The target was a PIN domain-containing protein.

Target sequence: MKVHVLDANALYRFLTGGPGAEAVGRLFKGARDAEQPLRMSVVNWGEVYYTIARAQGFTETAKIMERVKLLPLAILEAGEAVTTRAAKLKAGYGLHYADCFAAATTPAGGVLVTSDTKDFKRIPGLRILSLPEHTGQSRGS

Starting minibinder: MKEYIDEEFIKLFAKIGVKAGHGSDEEKLEQLIKILAILAEIMGDPPPDIEKVKKVFEEVKNENK

Folding the sequences together gives this model.
């Protein structure tokens, strides 16, 4: 059973009911059934946090995100080892730093779930599950 | 028997939809209903009461004016 890692956009689209929300929902149900939580870097968690906070303020965001923590989702700390991996990815492939944490958090044999595959495809060996950009749109070209 | 999706939670998510959602009010409401139904399935809650969700959505819209 593969480990799935969410980037910030994947979680945000889920929370807003946007494109790909159903796919992320199926991953959550599978994680619940297997007792194997989806994973997310604390850096990408922070991105979702400040995005909601800009719209709704800190008090409501804290309440929302406490409820989100009850989902089968493990928020992984950003210690020195994962930060060094993210820094190497930043230097080597030039992705935005927060995206480098999403990639660095994805274990070997795991899958990164994202709505934007273009930048992440620059990282060799990274497995990607691509969320749709629009209702009814298939991924890729 | 505490449900994951209570009235406070519906209101918090309705505010996300009103403030950060895209499209018409009807499209935002559809997005809200969709995500609440998915969350209910994940957490083992009963399906959300659609009329209650609509009522809360309208209340949040009026507060946001």
């Amino acid at each position: 059973m593969k480990v799935h890692v969410l980037d910030a956009n994947a979680l945000y689209r889920f929370l807003t009911g946007g494109p790909g929300a159903e796919a992320v929902g199926r991953l959550f149900k599978g994680a619940r059934d297997a007792e194997q939580p989806l994973r997310m870097s604390v850096v990408n968690w922070g991105e979702v946090y400040y995005t909601i906070a800009r719209a709704q303020g800190f008090t409501e965001t804290a309440k929302i995100m406490e409820r989100v923590k009850l989902l089968p989702l493990a928020i992984l700390e950003a210690g020195e080892a994962v930060t060094t991996r993210a820094a190497k990815l930043k230097a080597g492939y030039g992705l935005h730093y927060a995206d480098c944490f999403a990639a660095a958090t994805t274990p070997a044999g795991g899958v990164l779930v994202t709505s934007d595959t273009k930048d992440f495809k620059r990282i060799p060996g990274l497995r990607i599950l691509s969320l749709p950009e629009h209702t009814g749109q298939s991924r890729g070209s | 028997m505490k449900e994951y999706i209570d009235e406070e939670f519906i209101k918090l998510f309705a505010k996300i939809g009103v403030k950060a959602g895209h499209g018409s009010d009807e499209e935002k409401l559809e997005q809200l209903i969709k995500i609440l139904a998915i969350l209910a399935e994940i957490m083992g809650d009963p399906p959300p009461d659609i009329e209650k969700v609509k009522k809360v959505f309208e209340e949040v819209k009026n507060e946001n004016k």

All structures and binding effects described here were computed, not measured.

The first trial, L12K in the binder's first helix, scored far below the starting design. The leucine had rested against the target's E60, K63 and I64, and with lysine there the binder could no longer be placed reliably. Putting a positive charge against nonpolar I64 and beside K63 was probably costly, even with E60 nearby. The swap was dropped.

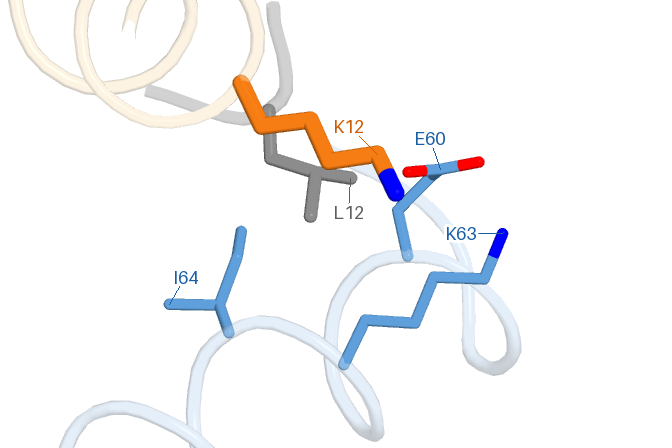
Binder swap L12K, with the old side chain in gray, the new one in orange, and target residues E60, K63 and I64 in blue. Only one of the repeated predictions is pictured each time, with dashes for its possible hydrogen bonds; the description keeps to bonds found in a majority of the models.

With E8S, in the same helix, computed binding went down. The glutamate had formed salt bridges with the target's K63 and R67, whereas serine offered only a hydrogen bond to R67. A short, neutral side chain seemed a poorer match for this basic patch, and E8 stayed.

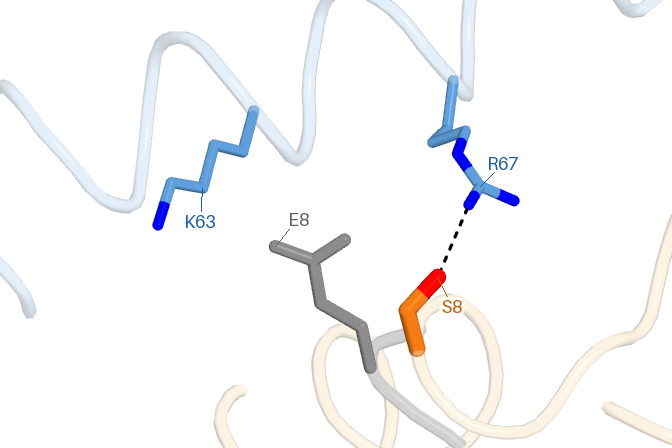
Binder swap E8S beside target residues K63 and R67.

Pairing L12K with K34R, in the second helix, made predicted binding far weaker. Binder K34 had made a salt bridge to target E22 and a hydrogen bond to the backbone of target G17, but this variant gave no dependable arrangement to compare. Since L12K had done the same alone, the discarded pair said little about K34R.

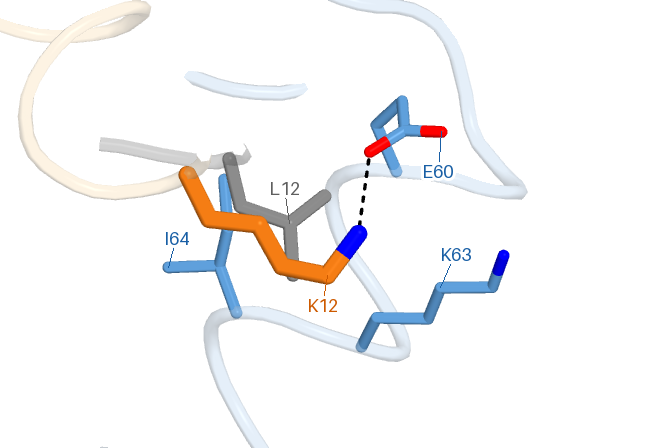
Binder swap L12K with target residues E60, K63 and I64.

F9E, in the first helix, had a large negative predicted effect. The phenylalanine had lain against target R67. Glutamate kept that contact and added a salt bridge, while binder Y4 lost its hold on R67. An aromatic ring offers arginine a broad, flat surface, which the new charge pair apparently could not replace. F9 was retained.

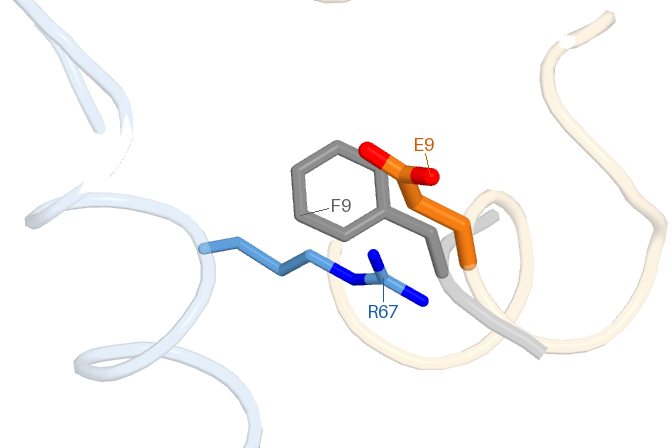
Binder swap F9E next to target R67.

The next trial combined L12E and Q31H, and computed binding fell sharply. Binder E12 still touched target K63, but it lost I64 and sat near the like charge of E60. On the binder's second helix, Q31 had only grazed target T16 and G17, whereas histidine hydrogen-bonded to the backbone of target F14 and G17. Position 12 was the likelier cause, though the trial did not separate the swaps, and neither was kept.

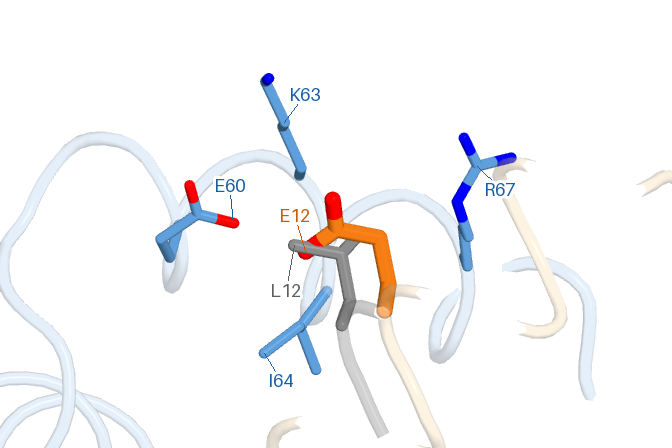
Binder swap L12E among target residues E60, K63, I64 and R67.

M43L, in the second helix, scored above the starting design and became the best design so far. Methionine had touched target L70 and L71. Leucine touched only L70, while binder I42 picked up L71 and binder L12 reached target R67. The branched, less flexible side chain may have let its neighbors settle better on this nonpolar patch. Binder Y4 lost its R67 contacts here too, so they were evidently dispensable.

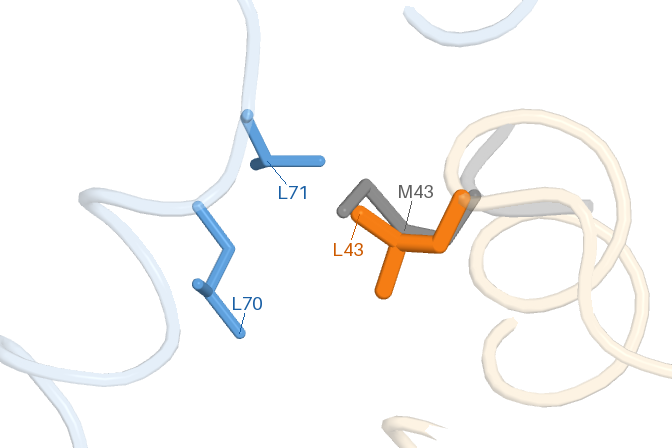
Binder swap M43L beside target residues L70 and L71.

With M43L carried forward, L12G weakened predicted binding and was set aside. Leucine had been nestled against target K63, I64 and R67, but glycine scarcely reached Q56 and I64. The lost packing was a plausible cause, as was glycine's tendency to loosen a helix.

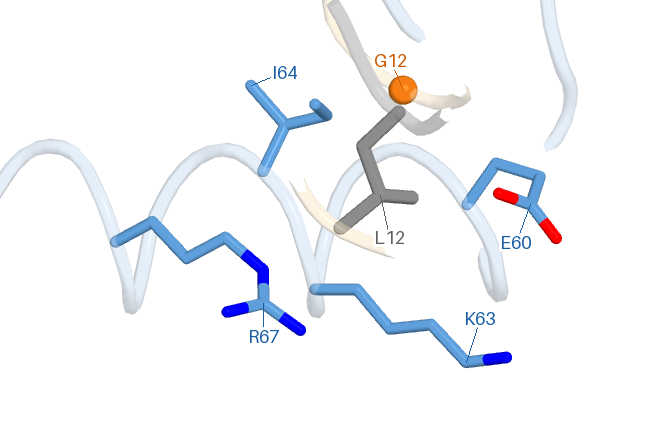
Binder swap L12G with target residues E60, K63, I64 and R67.

Y4F, in the binder's opening loop, and F13Y, in its first helix, together scored far below the best design so far. Each ring kept its partner, target L70 for position 4 and target L15 for position 13, so these contacts did not explain the drop. Elsewhere, the losses included binder L12's contact with target R67. A new hydroxyl near a leucine might have been unfavorable, but neither swap was tested alone, and both were dropped.

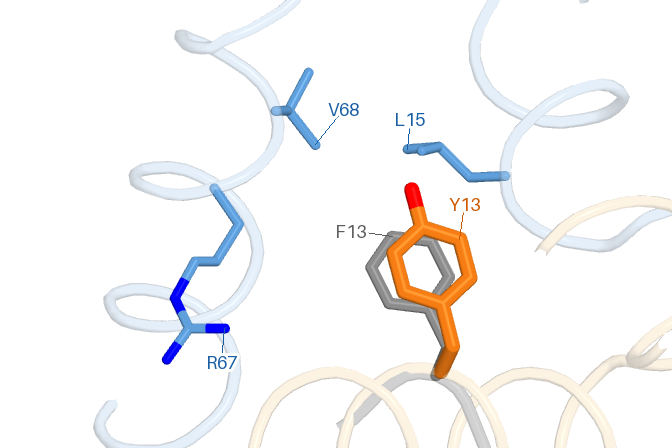
Binder swap F13Y near target residues L15, R67 and V68.

Computed binding went down steeply with F9N. Asparagine stayed against target R67 and hydrogen-bonded to it, but binder F13 came away from target L15. As with glutamate, an added polar bond appeared to be poor compensation for the ring, which was kept.

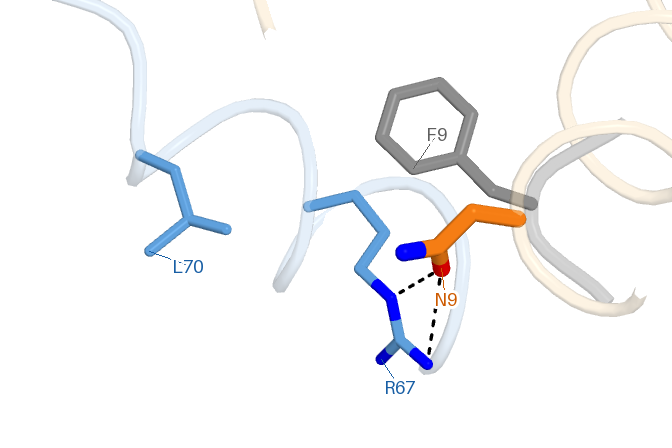
Binder swap F9N with target residues R67 and L70.

For F9K, the predicted effect was strongly negative. Lysine lay along target R67 as phenylalanine had, but brought a like charge close, and binder E8 lost its salt bridge to that arginine. Repulsion may have contributed. Yet acidic, neutral and basic replacements had now all been rejected, which pointed to the missing ring as the shared problem.

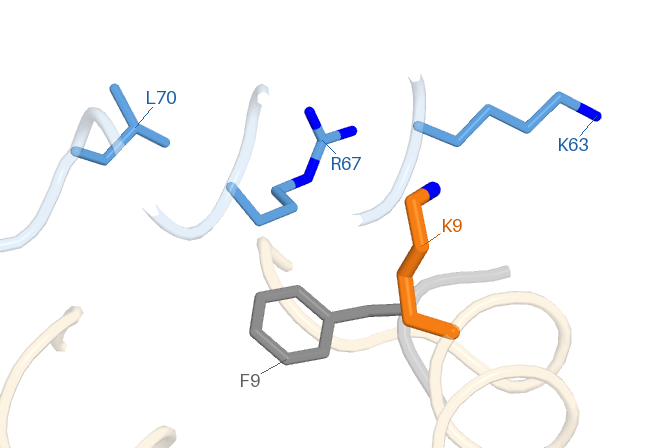
Binder swap F9K beside target residues K63, R67 and L70.

When F9Q and L12Y were made together, predicted binding was much weaker. Binder Q9 remained on target R67 and hydrogen-bonded to the backbone of K63, while the new tyrosine touched target E60, K63 and I64 but not R67. Binder E8 again lost its bridge to R67. Removing F9 could have accounted for the result, leaving the tyrosine's own effect uncertain. Neither swap went forward.

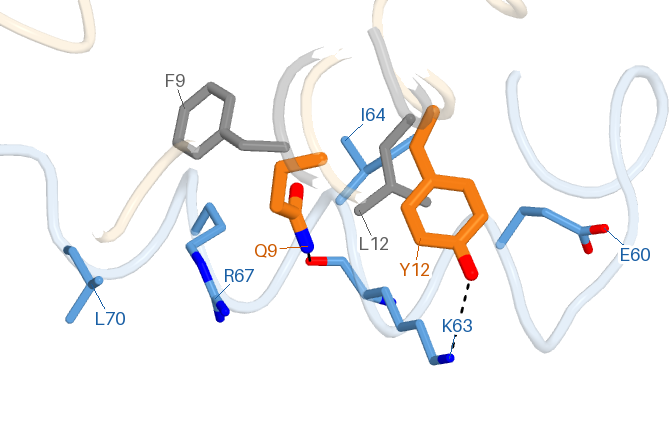
Binder swaps L12Y and F9Q with target residues E60, K63, I64, R67 and L70.

K34R with E41D, both in the second helix, left computed binding essentially unchanged. Arginine kept the hydrogen bond to the target's G17 backbone and still touched E22, though without the salt bridge. Aspartate reproduced glutamate's salt bridge to target K29 and its backbone hydrogen bond to R32. These charge-preserving swaps seemed tolerated together, but were not adopted.

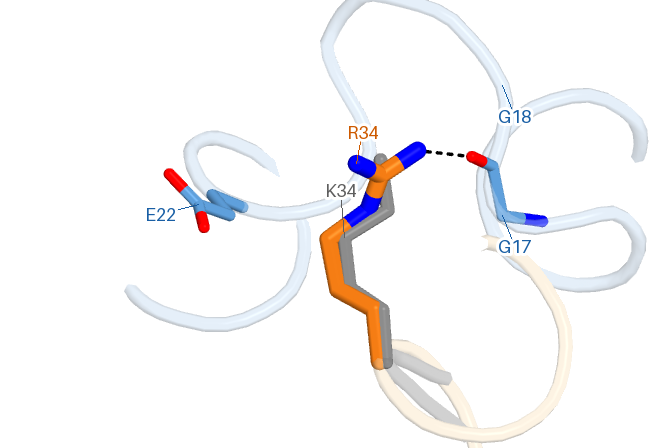
Binder swap K34R near target residues G17, G18 and E22.

E41S scored about level with the best design so far. The salt bridge to target K29 became a hydrogen bond, and the bond from the binder's backbone to target R32 survived. The negative charge therefore appeared to matter less here than at binder position 8. With nothing gained, E41 remained.

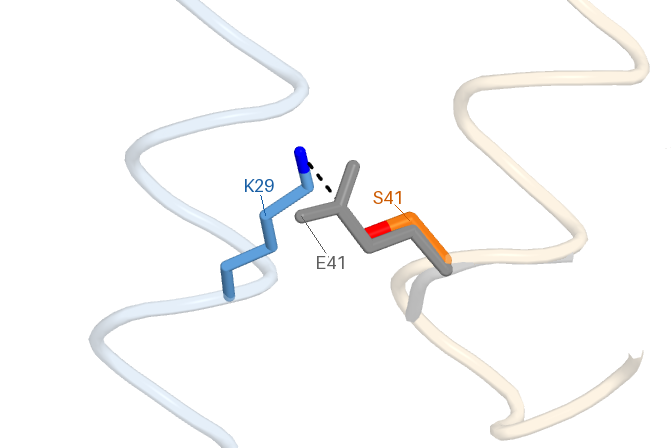
Binder swap E41S next to target K29.

The combination of L12Q and E41K sent computed binding far down. Glutamine preserved leucine's contacts with target K63, I64 and R67 and added a hydrogen bond to R67, but binder E8 lost its bridge to that residue. Binder K41 hardly met target K29, and its backbone no longer bonded to R32. Polarity at position 12, the reversed charge at 41, or both could have been responsible, and the pair was discarded.

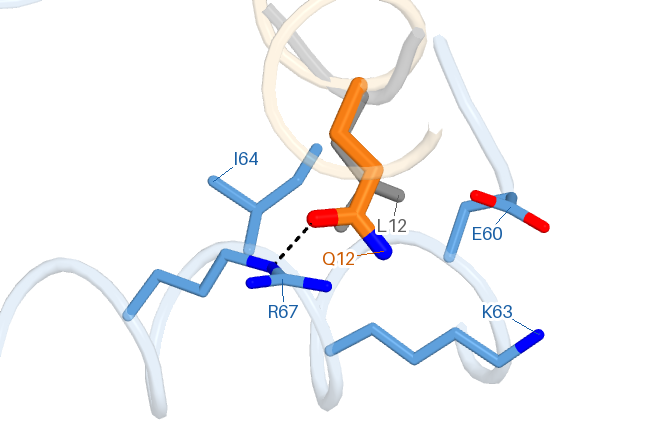
Binder swap L12Q among target residues E60, K63, I64 and R67.

I35E and L39E, a turn apart on the second helix, gave far weaker predicted binding. Both original side chains had leaned on target F14, with L39 also reaching target L71. The glutamates stayed by F14, but the L71 contact went, and binder I42 slipped off F14. Burying carboxylates on a nonpolar surface was the likely penalty, although their shares could not be separated. Both were dropped.

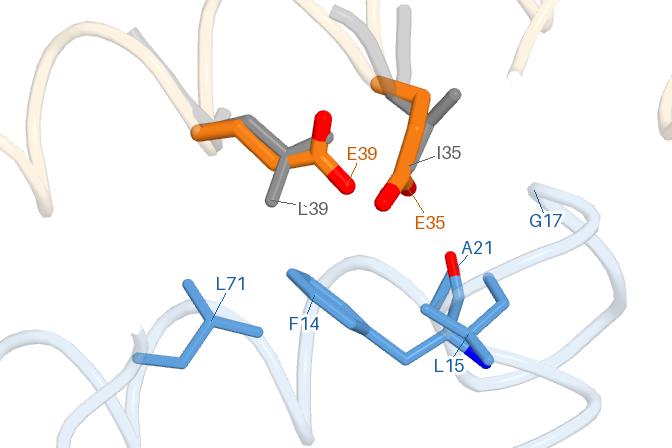
Binder swaps I35E and L39E with target residues F14, L15, G17, A21 and L71.

K15L and A20Q, both in the first helix, made predicted binding stronger, and this became the best design so far. Binder A20 had only brushed target Y12 and T16. The longer glutamine hydrogen-bonded to target Y12, Q56 and the backbone of T51, and lay against A55. At binder position 15, a salt bridge to target E60 gave way to a backbone hydrogen bond to Q56. Glutamine's amide, able both to donate and to accept hydrogen bonds, looked well suited to this polar site, but the gain could be assigned only to the pair.

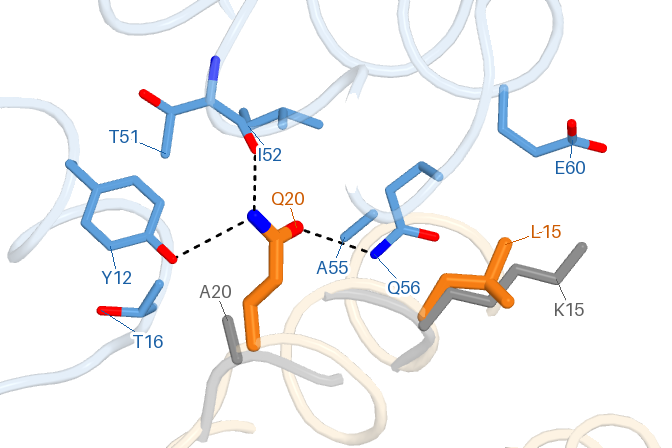
Binder swaps A20Q and K15L with target residues Y12, T16, T51, I52, A55, Q56 and E60.

On that background, G21S in the loop after the first helix had a roughly neutral predicted effect. Glycine had made no consistent contact, and serine only skimmed target T16. Nearby contacts shifted, with binder Q20 trading the backbone of target T51 for that of I52 and leaving A55. The swap was not kept.

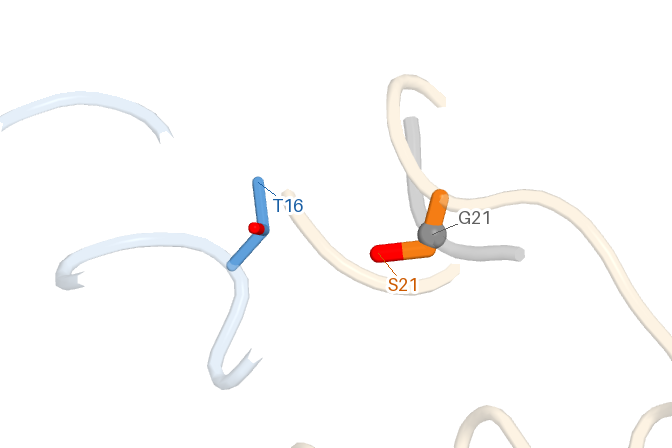
Binder swap G21S near target T16.

The best design overall carried K15L, A20Q and M43L. It scored far above the start, and its interface was predicted with confidence.

Final sequence: MKEYIDEEFIKLFALIGVKQGHGSDEEKLEQLIKILAILAEILGDPPPDIEKVKKVFEEVKNENK

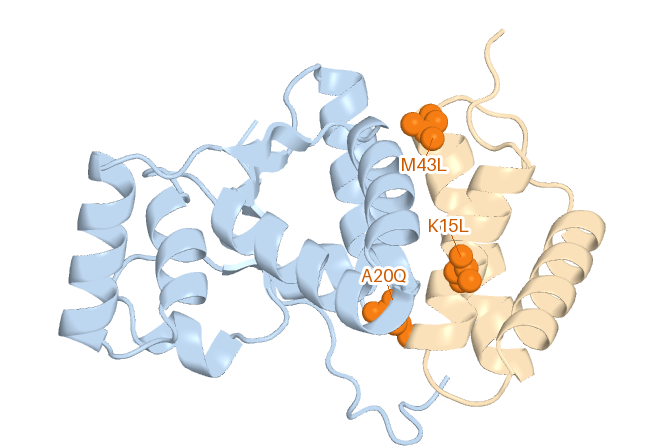
The whole final complex, with the target in pale blue, the binder in pale orange, and side chains that differ from the start as orange spheres.

For this target, the predictions favored nonpolar packing from both binder helices, supported by particular polar contacts. On the first helix, that meant phenylalanine at 9 against target R67, leucine at 12 against target K63, I64 and R67, and glutamate at 8 to pair with K63 and R67. Leucine at 15 together with glutamine at 20 was also favored, the glutamine reaching target Y12, T51 and Q56. On the second helix, the preferred design had hydrophobic side chains at 35, 38, 39 and 42 around target F14, although 38 and 42 were never varied, and leucine at 43 against target L70. Binder positions 21, 34 and 41 tolerated mild changes.

The predictions disfavored polar or charged replacements for binder F9, lysine or glycine at 12, paired acids at 35 and 39, and the combination of Y4F with F13Y. Wherever a hydrogen bond or salt bridge came at the price of binder F9 or L12, the design had weaker predicted binding.